# Substitutions in a minibinder against a NodB homology domain

This site asks a binder to satisfy several kinds of chemistry at once. Aromatic rings, histidines and charges of both signs lie close together, many of them on loops, so covering a nonpolar patch risks burying a polar neighbour without a partner. The target was a NodB homology domain-containing protein from Streptosporangiales, and the binder was a 64-residue miniprotein.

Target sequence: MKGKRRLTGLIIGLTFAAGCGGGVTSAGSPGSSKSHSPSGTRSPATPRVSPPPRTGLPRPGEVARIPVPANGVPVISSIPTKRKVVFLTIDDGWEQDPGFLRQVRDQRIPITVFAMRDAVEATGSPDAASGGGRYVGAGGWDYFRELRDAGAPIEGHTLTHPNLRALGYERQKAEICGMSTLIRREVGRRPALLRPPFGNYNADTIRAAATCDIKAIMMWTATVQPEGKIAYQVPDKRLRPGDILLLHFRPNLARDFRVLVKKIKRRGFEIGDLGAYLKAAGVPVS

Starting binder sequence: MVKYGYLIFKKVDGKLVYVPHSDIKLELEFEDDDVIELEDPDGFELWFFEVRDKDGNIYYALEI

Predicted starting complex, target first:
Amino acid sequence: MKGKRRLTGLIIGLTFAAGCGGGVTSAGSPGSSKSHSPSGTRSPATPRVSPPPRTGLPRPGEVARIPVPANGVPVISSIPTKRKVVFLTIDDGWEQDPGFLRQVRDQRIPITVFAMRDAVEATGSPDAASGGGRYVGAGGWDYFRELRDAGAPIEGHTLTHPNLRALGYERQKAEICGMSTLIRREVGRRPALLRPPFGNYNADTIRAAATCDIKAIMMWTATVQPEGKIAYQVPDKRLRPGDILLLHFRPNLARDFRVLVKKIKRRGFEIGDLGAYLKAAGVPVS
Amino acid sequence: MVKYGYLIFKKVDGKLVYVPHSDIKLELEFEDDDVIELEDPDGFELWFFEVRDKDGNIYYALEI
Repeated sequence: MKGKRRLTGLIIGLTFAAGCGGGVTSAGSPGSSKSHSPSGTRSPATPRVSPPPRTGLPRPGEVARIPVPANGVPVISSIPTKRKVVFLTIDDGWEQDPGFLRQVRDQRIPITVFAMRDAVEATGSPDAASGGGRYVGAGGWDYFRELRDAGAPIEGHTLTHPNLRALGYERQKAEICGMSTLIRREVGRRPALLRPPFGNYNADTIRAAATCDIKAIMMWTATVQPEGKIAYQVPDKRLRPGDILLLHFRPNLARDFRVLVKKIKRRGFEIGDLGAYLKAAGVPVS
Repeated sequence: MVKYGYLIFKKVDGKLVYVPHSDIKLELEFEDDDVIELEDPDGFELWFFEVRDKDGNIYYALEI
């Protein structure tokens, strides 16, 4: 298999080049903005302390701009940066491993979650979960709220994980918008990002995503197999600046995640905050 | 274990056929780390990993 020039997204004619000229916009990440939404429900009664600093933010001028189409959403496979940084993303939500949550929280590792309803709620496809690990459905939405509180945004991966290309526009919209509404209700924020099931999408997917207020469709450049092994999309088997890595919630997640994080660091890479990099690239997330 | 978090298929007469997890009795291992583009049973091109058991039977794993 050769380098995937947006293996499934190339059909839409969008081209993203690593190393496009970047803006100088990442000064002082805004981090503060959302203080208004939930209306200051602090609480319970515990006094708030200053949150710890976010990690993985872009440097000023680091990120080239990503074109944002006027009548749709961009499809993004990698981040246009020359710095040795990669982005962790994890799909579905079947195996709700408490060790993974602890690592993300305690080590402040940036990661973006693309959740699907049926995995979070442990309903639907029995073979995806059948005979699975011990944590399938263990926390439900509580687990994902804890991931959110640890700094992992919860983004959309549809309700039922269908191949979206097999559906008409209205059914794609129901899957995408329905998941957005559910995430807003359960974790308090509408998702800005969608990952299509199987990476499979078409023009109706792009149109439905835009209608559902999704700001970007997220693809990937490498996938992570069991034991933290990285499967690259190109013959040159190495990490590259801006790579987006795809993980899944599967058995042994905590162990495999530790192996993966160590491997990334030993290769001289940092782990970046995907949302902050997208914003620096001009994508109107949050 | 290449079963959990994957849908498993086998080729029968050149076409992929879904294999329930209950029908898979031996542990599956990745053949390599390359993705393979194949048609699923509904005719959509998807990316699979080739997996094999110790008896040499070949299957195709689809991430979910």

All structures and binding outcomes described here were predicted computationally, and none was measured in an experiment. In each round, a script chose substitutions and applied them to the best design so far.

## 1. Tyr6Asp

There was reason to expect that Tyr6Asp would make binding much weaker. In the starting design, this loop tyrosine lay against target Arg250 and formed a hydrogen bond with it. The variant could not be placed reliably on the target. Aspartate can pair with arginine in principle, so the loss suggested that the ring's reach and surface mattered more than a complementary charge. Tyr6 was retained.

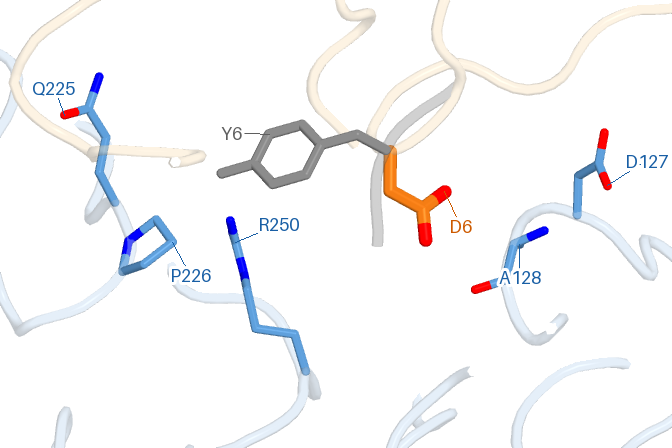
Tyr6Asp overlaid on the earlier pose near target Pro226 and Arg250, with the old side chain gray, the new one orange and target residues blue. Only one of the repeated predictions is pictured each time, with dashes for its possible hydrogen bonds; some don't hold up in repeat predictions, and the text doesn't count them.

## 2. Tyr18Asn + Trp47Glu + Glu63Gly

With Tyr18Asn + Trp47Glu + Glu63Gly in place, the binder was predicted to bind far more loosely. Binder Tyr18, on the second strand, had hydrogen-bonded to target Asp127, and Trp47, on the fourth, had rested against target Leu7 and Gly199. Near the binder's C-terminus, Glu63 had hydrogen-bonded to target Thr223 and His248 and formed a salt bridge with Arg250. No dependable pose emerged, and the damage could not be divided among the substitutions. All were dropped.

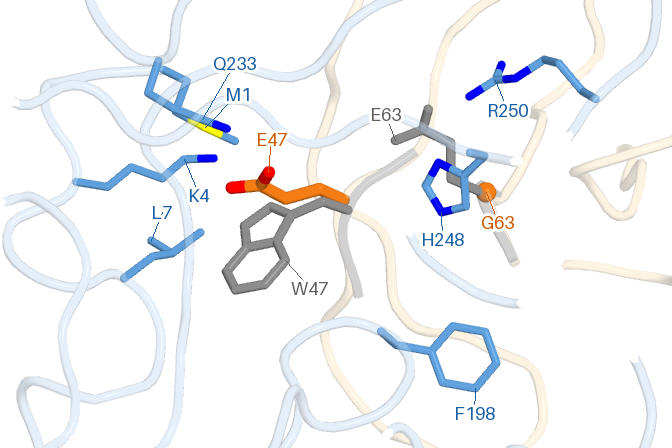
Trp47Glu and Glu63Gly overlaid on the earlier pose, with target Leu7, Phe198, His248 and Arg250.

## 3. Phe44Leu

For Phe44Leu, the prediction was binding greatly weakened relative to the best design so far. Phe44, on the binder's fourth strand, had covered the target's helical residues Arg165 and Ala166. Leucine kept the hydrophobic character, yet the variant's placement was uncertain. A flat ring probably fitted along the arginine side chain in a way that a smaller, branched group could not. Phe44 stayed.

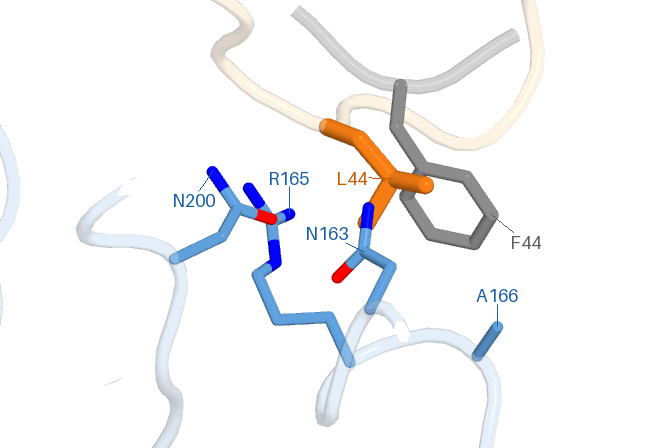
Phe44Leu overlaid on the earlier pose beside target Asn163, Arg165 and Ala166.

## 4. Trp47Arg + Glu63Asp

When Trp47Arg + Glu63Asp went into the binder, predicted affinity fell sharply. Arginine put a charge where the indole had met target Leu7 and Gly199. Aspartate preserved the acid at binder position 63 but shortened its reach toward target Thr223, His248 and Arg250. Either could have been costly, and there was no trustworthy complex to examine. The starting design stood.

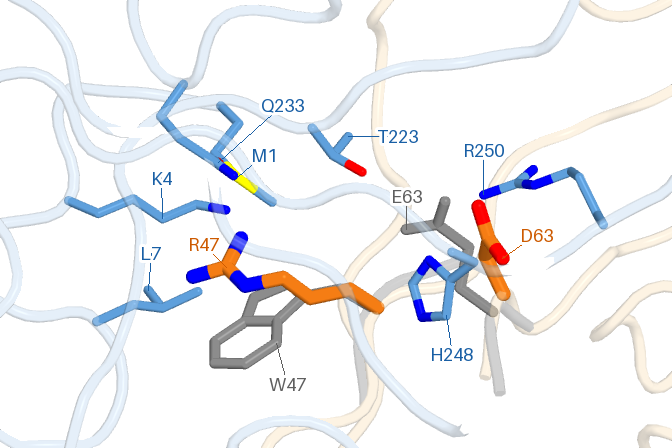
Trp47Arg and Glu63Asp overlaid on the earlier pose, with target Leu7, Thr223, His248 and Arg250.

## 5. Tyr4Phe + Glu63Asp

Tyr4Phe + Glu63Asp was expected to make binding weaker. The binder's loop residue Tyr4 had contacted target Gly131, Gly132 and Pro251, with a hydrogen bond to the Gly131 backbone. Phenylalanine lacks the hydroxyl for that bond, but the shortened acid at position 63 was an equally possible cause. The binding geometry remained unresolved, and neither substitution was kept.

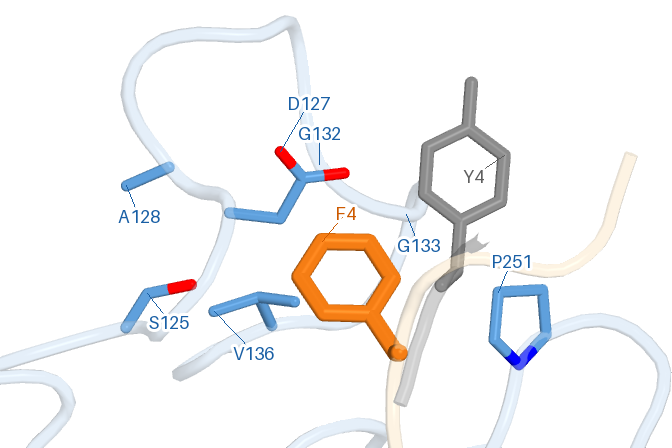
Tyr4Phe among target Asp127, Gly132, Gly133 and Pro251.

## 6. Leu62Ile + Glu63Leu

Once it carried Leu62Ile + Glu63Leu, the binder was modelled as binding much more loosely. Leu62, on its fifth strand, had leaned on target Phe198. Isoleucine moved the branch point toward the backbone, while leucine at position 63 removed the acid that had engaged target Thr223, His248 and Arg250. The variant found no convincing pose, and this round could not separate the two effects. The pair was discarded.

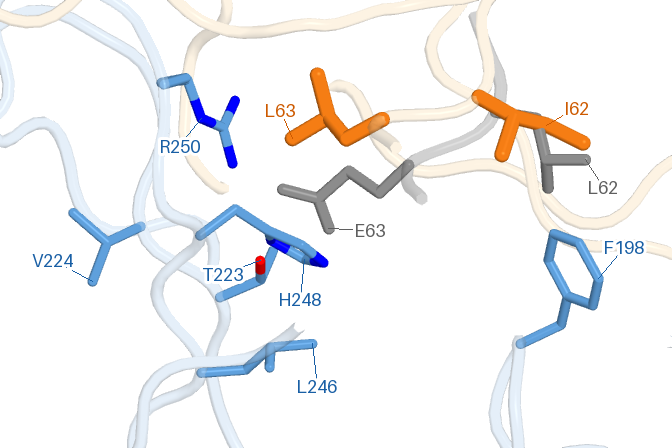
Leu62Ile and Glu63Leu overlaid on the earlier pose near target Phe198, Thr223, His248 and Arg250.

## 7. Leu7Lys

For Leu7Lys, the prediction was binding greatly improved relative to the best design so far. The binder's loop leucine had only grazed target Asp127, whereas lysine formed a salt bridge with it. Giving that carboxylate a charged partner in place of a hydrocarbon was the likely benefit. Elsewhere, the backbone of binder Ile64 gained a hydrogen bond to target His161, and binder Glu63 lost its bond to target Thr223. Leu7Lys was carried forward.

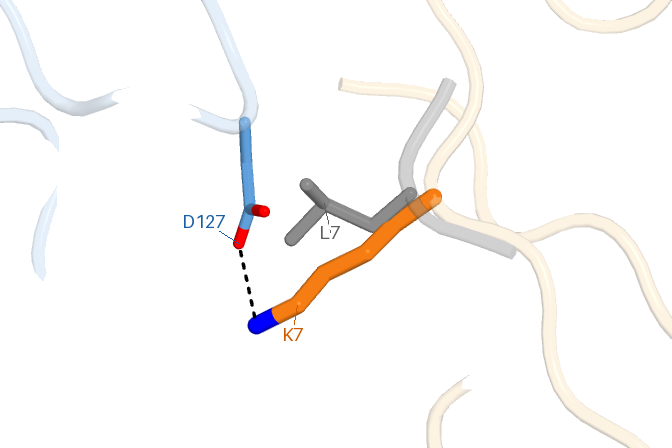
Leu7Lys beside target Asp127.

## 8. Val35Ala

When Val35Ala was added to the Lys7 design, computed affinity fell. The binder's loop valine had sat against target Gln233, while alanine made only glancing contact with that residue and with target Arg5 and Arg6. Binder Trp47 also lost its contact with target Trp220. A methyl group was probably too small to seat this loop as well, and Val35 was retained.

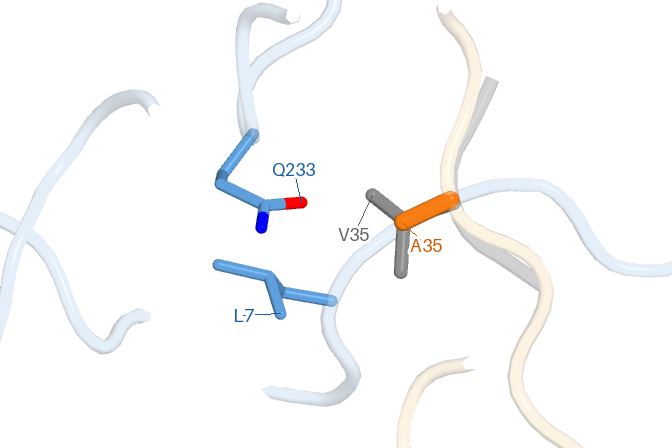
Val35Ala with target Leu7 and Gln233.

## 9. Asp34Phe + Val35Ala + Ile64Ser

There was reason to expect that Asp34Phe + Val35Ala + Ile64Ser would leave binding about the same. Binder position 34 exchanged salt bridges with target Arg6 and Lys237 for ring packing against Lys237, and Ala35 scarcely reached target Tyr232 and Gln233. At the binder's terminus, Ser64 gave up isoleucine's contact with target Ala128 but kept those with His161 and Phe198. It added hydrogen bonds to target His248 and, backbone to backbone, to Phe198.

Other contacts were traded as well: binder Gly5 gained a backbone hydrogen bond to target Arg250, while binder Glu50 lost a salt bridge with target Lys4. Since Val35Ala alone had been unfavorable, its companions may together have offset it. The variant was not adopted.

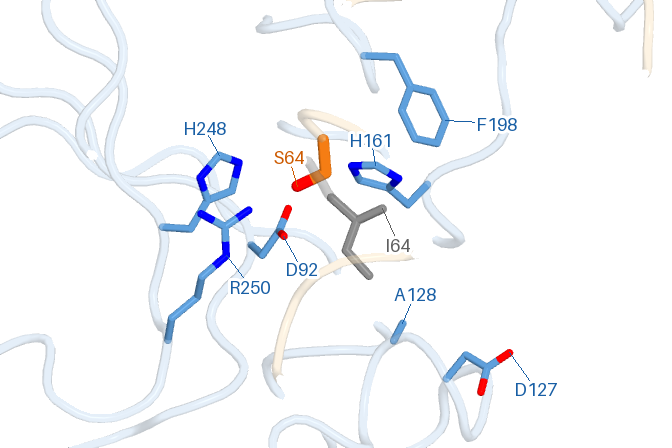
Ile64Ser among target Ala128, His161, Phe198 and His248.

## 10. Leu62Phe

With Leu62Phe in place, the binder was predicted to hold the target far more loosely. Leucine had packed against target Phe198, and a second ring might have stacked there, but no credible complex resulted. The position apparently could not accommodate the larger, more rigid side chain. Leu62 stayed.

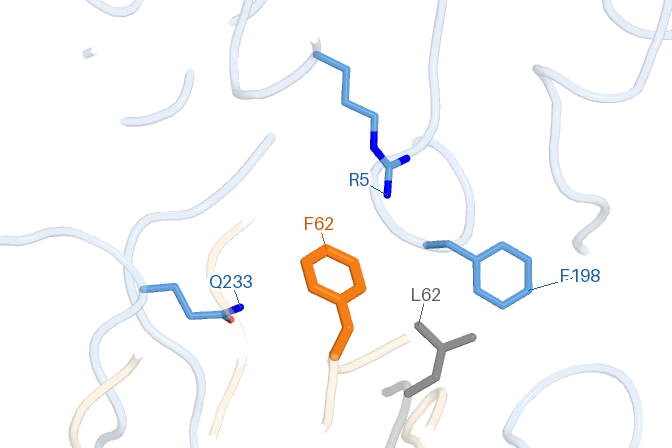
Leu62Phe with target Arg5, Phe198 and Gln233.

## 11. Val35Trp + Leu62Met + Glu63Tyr

For Val35Trp + Leu62Met + Glu63Tyr, computed binding was much weakened relative to the best design so far. Large rings replaced the valine beside target Gln233 and the glutamate that engaged target His248 and Arg250, while flexible methionine replaced the leucine on target Phe198. Crowding was plausible, but without a reliable pose it remained a guess. None of the three was kept.

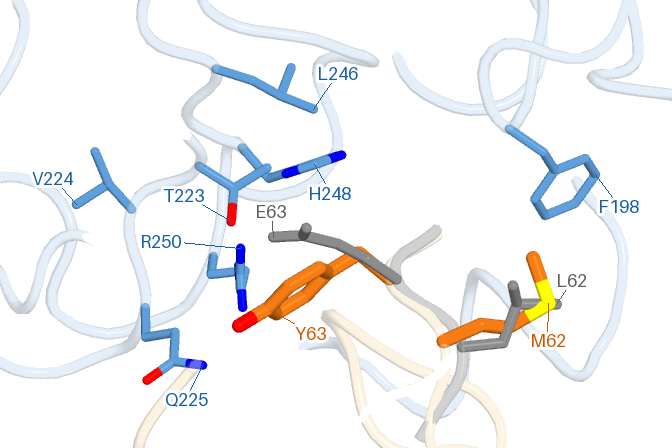
Leu62Met and Glu63Tyr overlaid on the earlier pose near target Phe198, Thr223, His248 and Arg250.

## 12. Asp34Phe + Glu63Leu + Ile64Ser

When Asp34Phe + Glu63Leu + Ile64Ser went into the binder, predicted affinity rose. The binder shifted, and Phe34, in place of the former salt bridges, lay along the target loop from Val234 to Lys237. Binder Leu63 traded the glutamate's bonds to target His248 and Arg250 for packing against Trp220 and Thr223. Binder Ser64 again hydrogen-bonded to target His161, Phe198 and His248, perhaps making the glutamate dispensable as the partner of His248. Binder Tyr6 and Phe30 gained contacts with target Pro226 and Lys229, respectively, while binder Tyr4 left target Gly132 and Pro251.

This variant differed from that of round 9 at both positions 35 and 63, so no single substitution could take the credit. It did cast suspicion on Leu62Ile in round 6, although the background there was different. All three substitutions were carried forward.

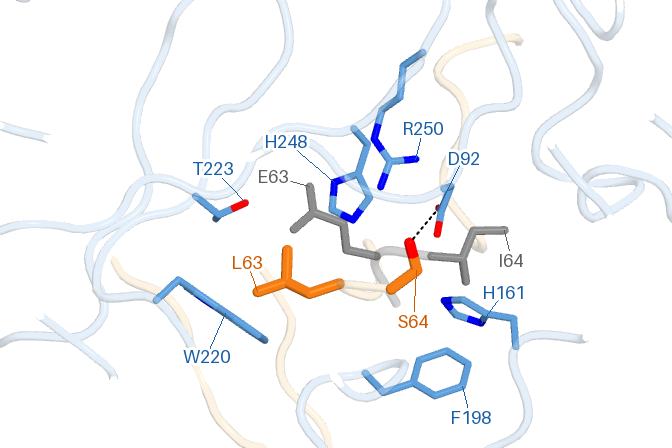
Glu63Leu and Ile64Ser among target His161, Phe198, Trp220, Thr223 and His248.

## 13. Phe44Leu + Glu45Tyr

Phe44Leu + Glu45Tyr was expected to make binding much weaker. Binder Leu44 touched target Asn163 instead of Arg165 and Ala166. Its strand neighbour Tyr45 only brushed target Arg6 and Asn200, and the backbone hydrogen bond to Asn200 was gone. Farther away, binder Asp32 lost its salt bridges with target Lys263 and Arg267. Round 3 made Phe44Leu the likelier cause, without clearing the tyrosine. Both were dropped.

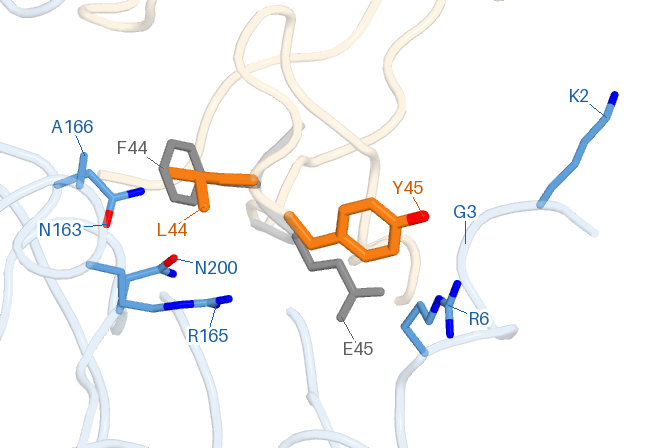
Phe44Leu and Glu45Tyr with target Asn163, Arg165, Ala166 and Asn200.

## 14. Glu45Lys + Phe49Val

Once it carried Glu45Lys + Phe49Val, the binder was predicted to bind more tightly. On its fourth strand, Lys45 preserved the backbone hydrogen bond to target Asn200, and Val49 kept the phenylalanine's contact with target Gln225 but not with Ala231. The pose moved again, and binder Phe30 replaced packing against target Lys229 with a backbone hydrogen bond. These contacts did not clearly explain the gain, and neither substitution was tested alone. Both were kept.

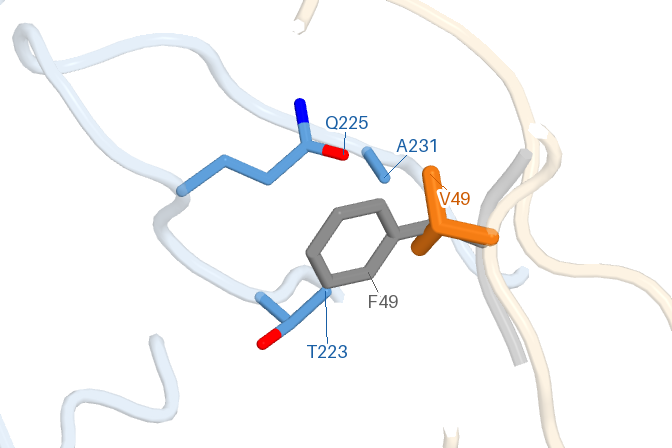
Phe49Val with target Thr223, Gln225 and Ala231.

## The resulting design and what the target favors

The best design overall was Leu7Lys + Asp34Phe + Glu45Lys + Phe49Val + Glu63Leu + Ile64Ser. It had a confidently modelled interface and was predicted to bind far better than the starting design.

Final binder sequence: MVKYGYKIFKKVDGKLVYVPHSDIKLELEFEDDFVIELEDPDGFKLWFVEVRDKDGNIYYALLS

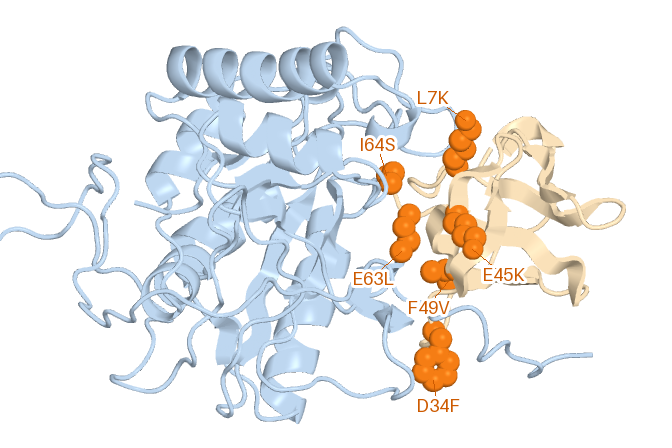
The whole final complex, with the target pale blue, the binder pale orange and the substituted side chains as orange spheres.

The predictions favored keeping three of the binder's original side chains: tyrosine at position 6 against target Arg250, phenylalanine at 44 over target Arg165 and Ala166, and leucine at 62 on target Phe198. Tryptophan at 47, finally against target Trp220, also seemed worth keeping, though it was never changed alone. Lysine at 7 gave the only gain traceable to one substitution, although its salt bridge with target Asp127 was not among the final contacts.

The binder loop spanning positions 30 to 35 carried another part of the modelled interface. It made backbone hydrogen bonds to target Ile230 and Tyr232, offered an acid at 32 to target Lys263 and Arg267, and did better with valine than alanine at 35. An aromatic ring at 34, leucine at 63 and a small hydroxyl side chain at 64 for target His248 were favored as a set, as were lysine at 45 and valine at 49.

The predictions argued against losing the ring at 6 or 44, trimming 35, or reshaping 62. Every variant that replaced Glu63 without Ser64 also fared worse, though each carried other substitutions. At positions 44 and 62 even an exchange between leucine and phenylalanine was costly, which suggested that these target patches select for shape as well as hydrophobicity.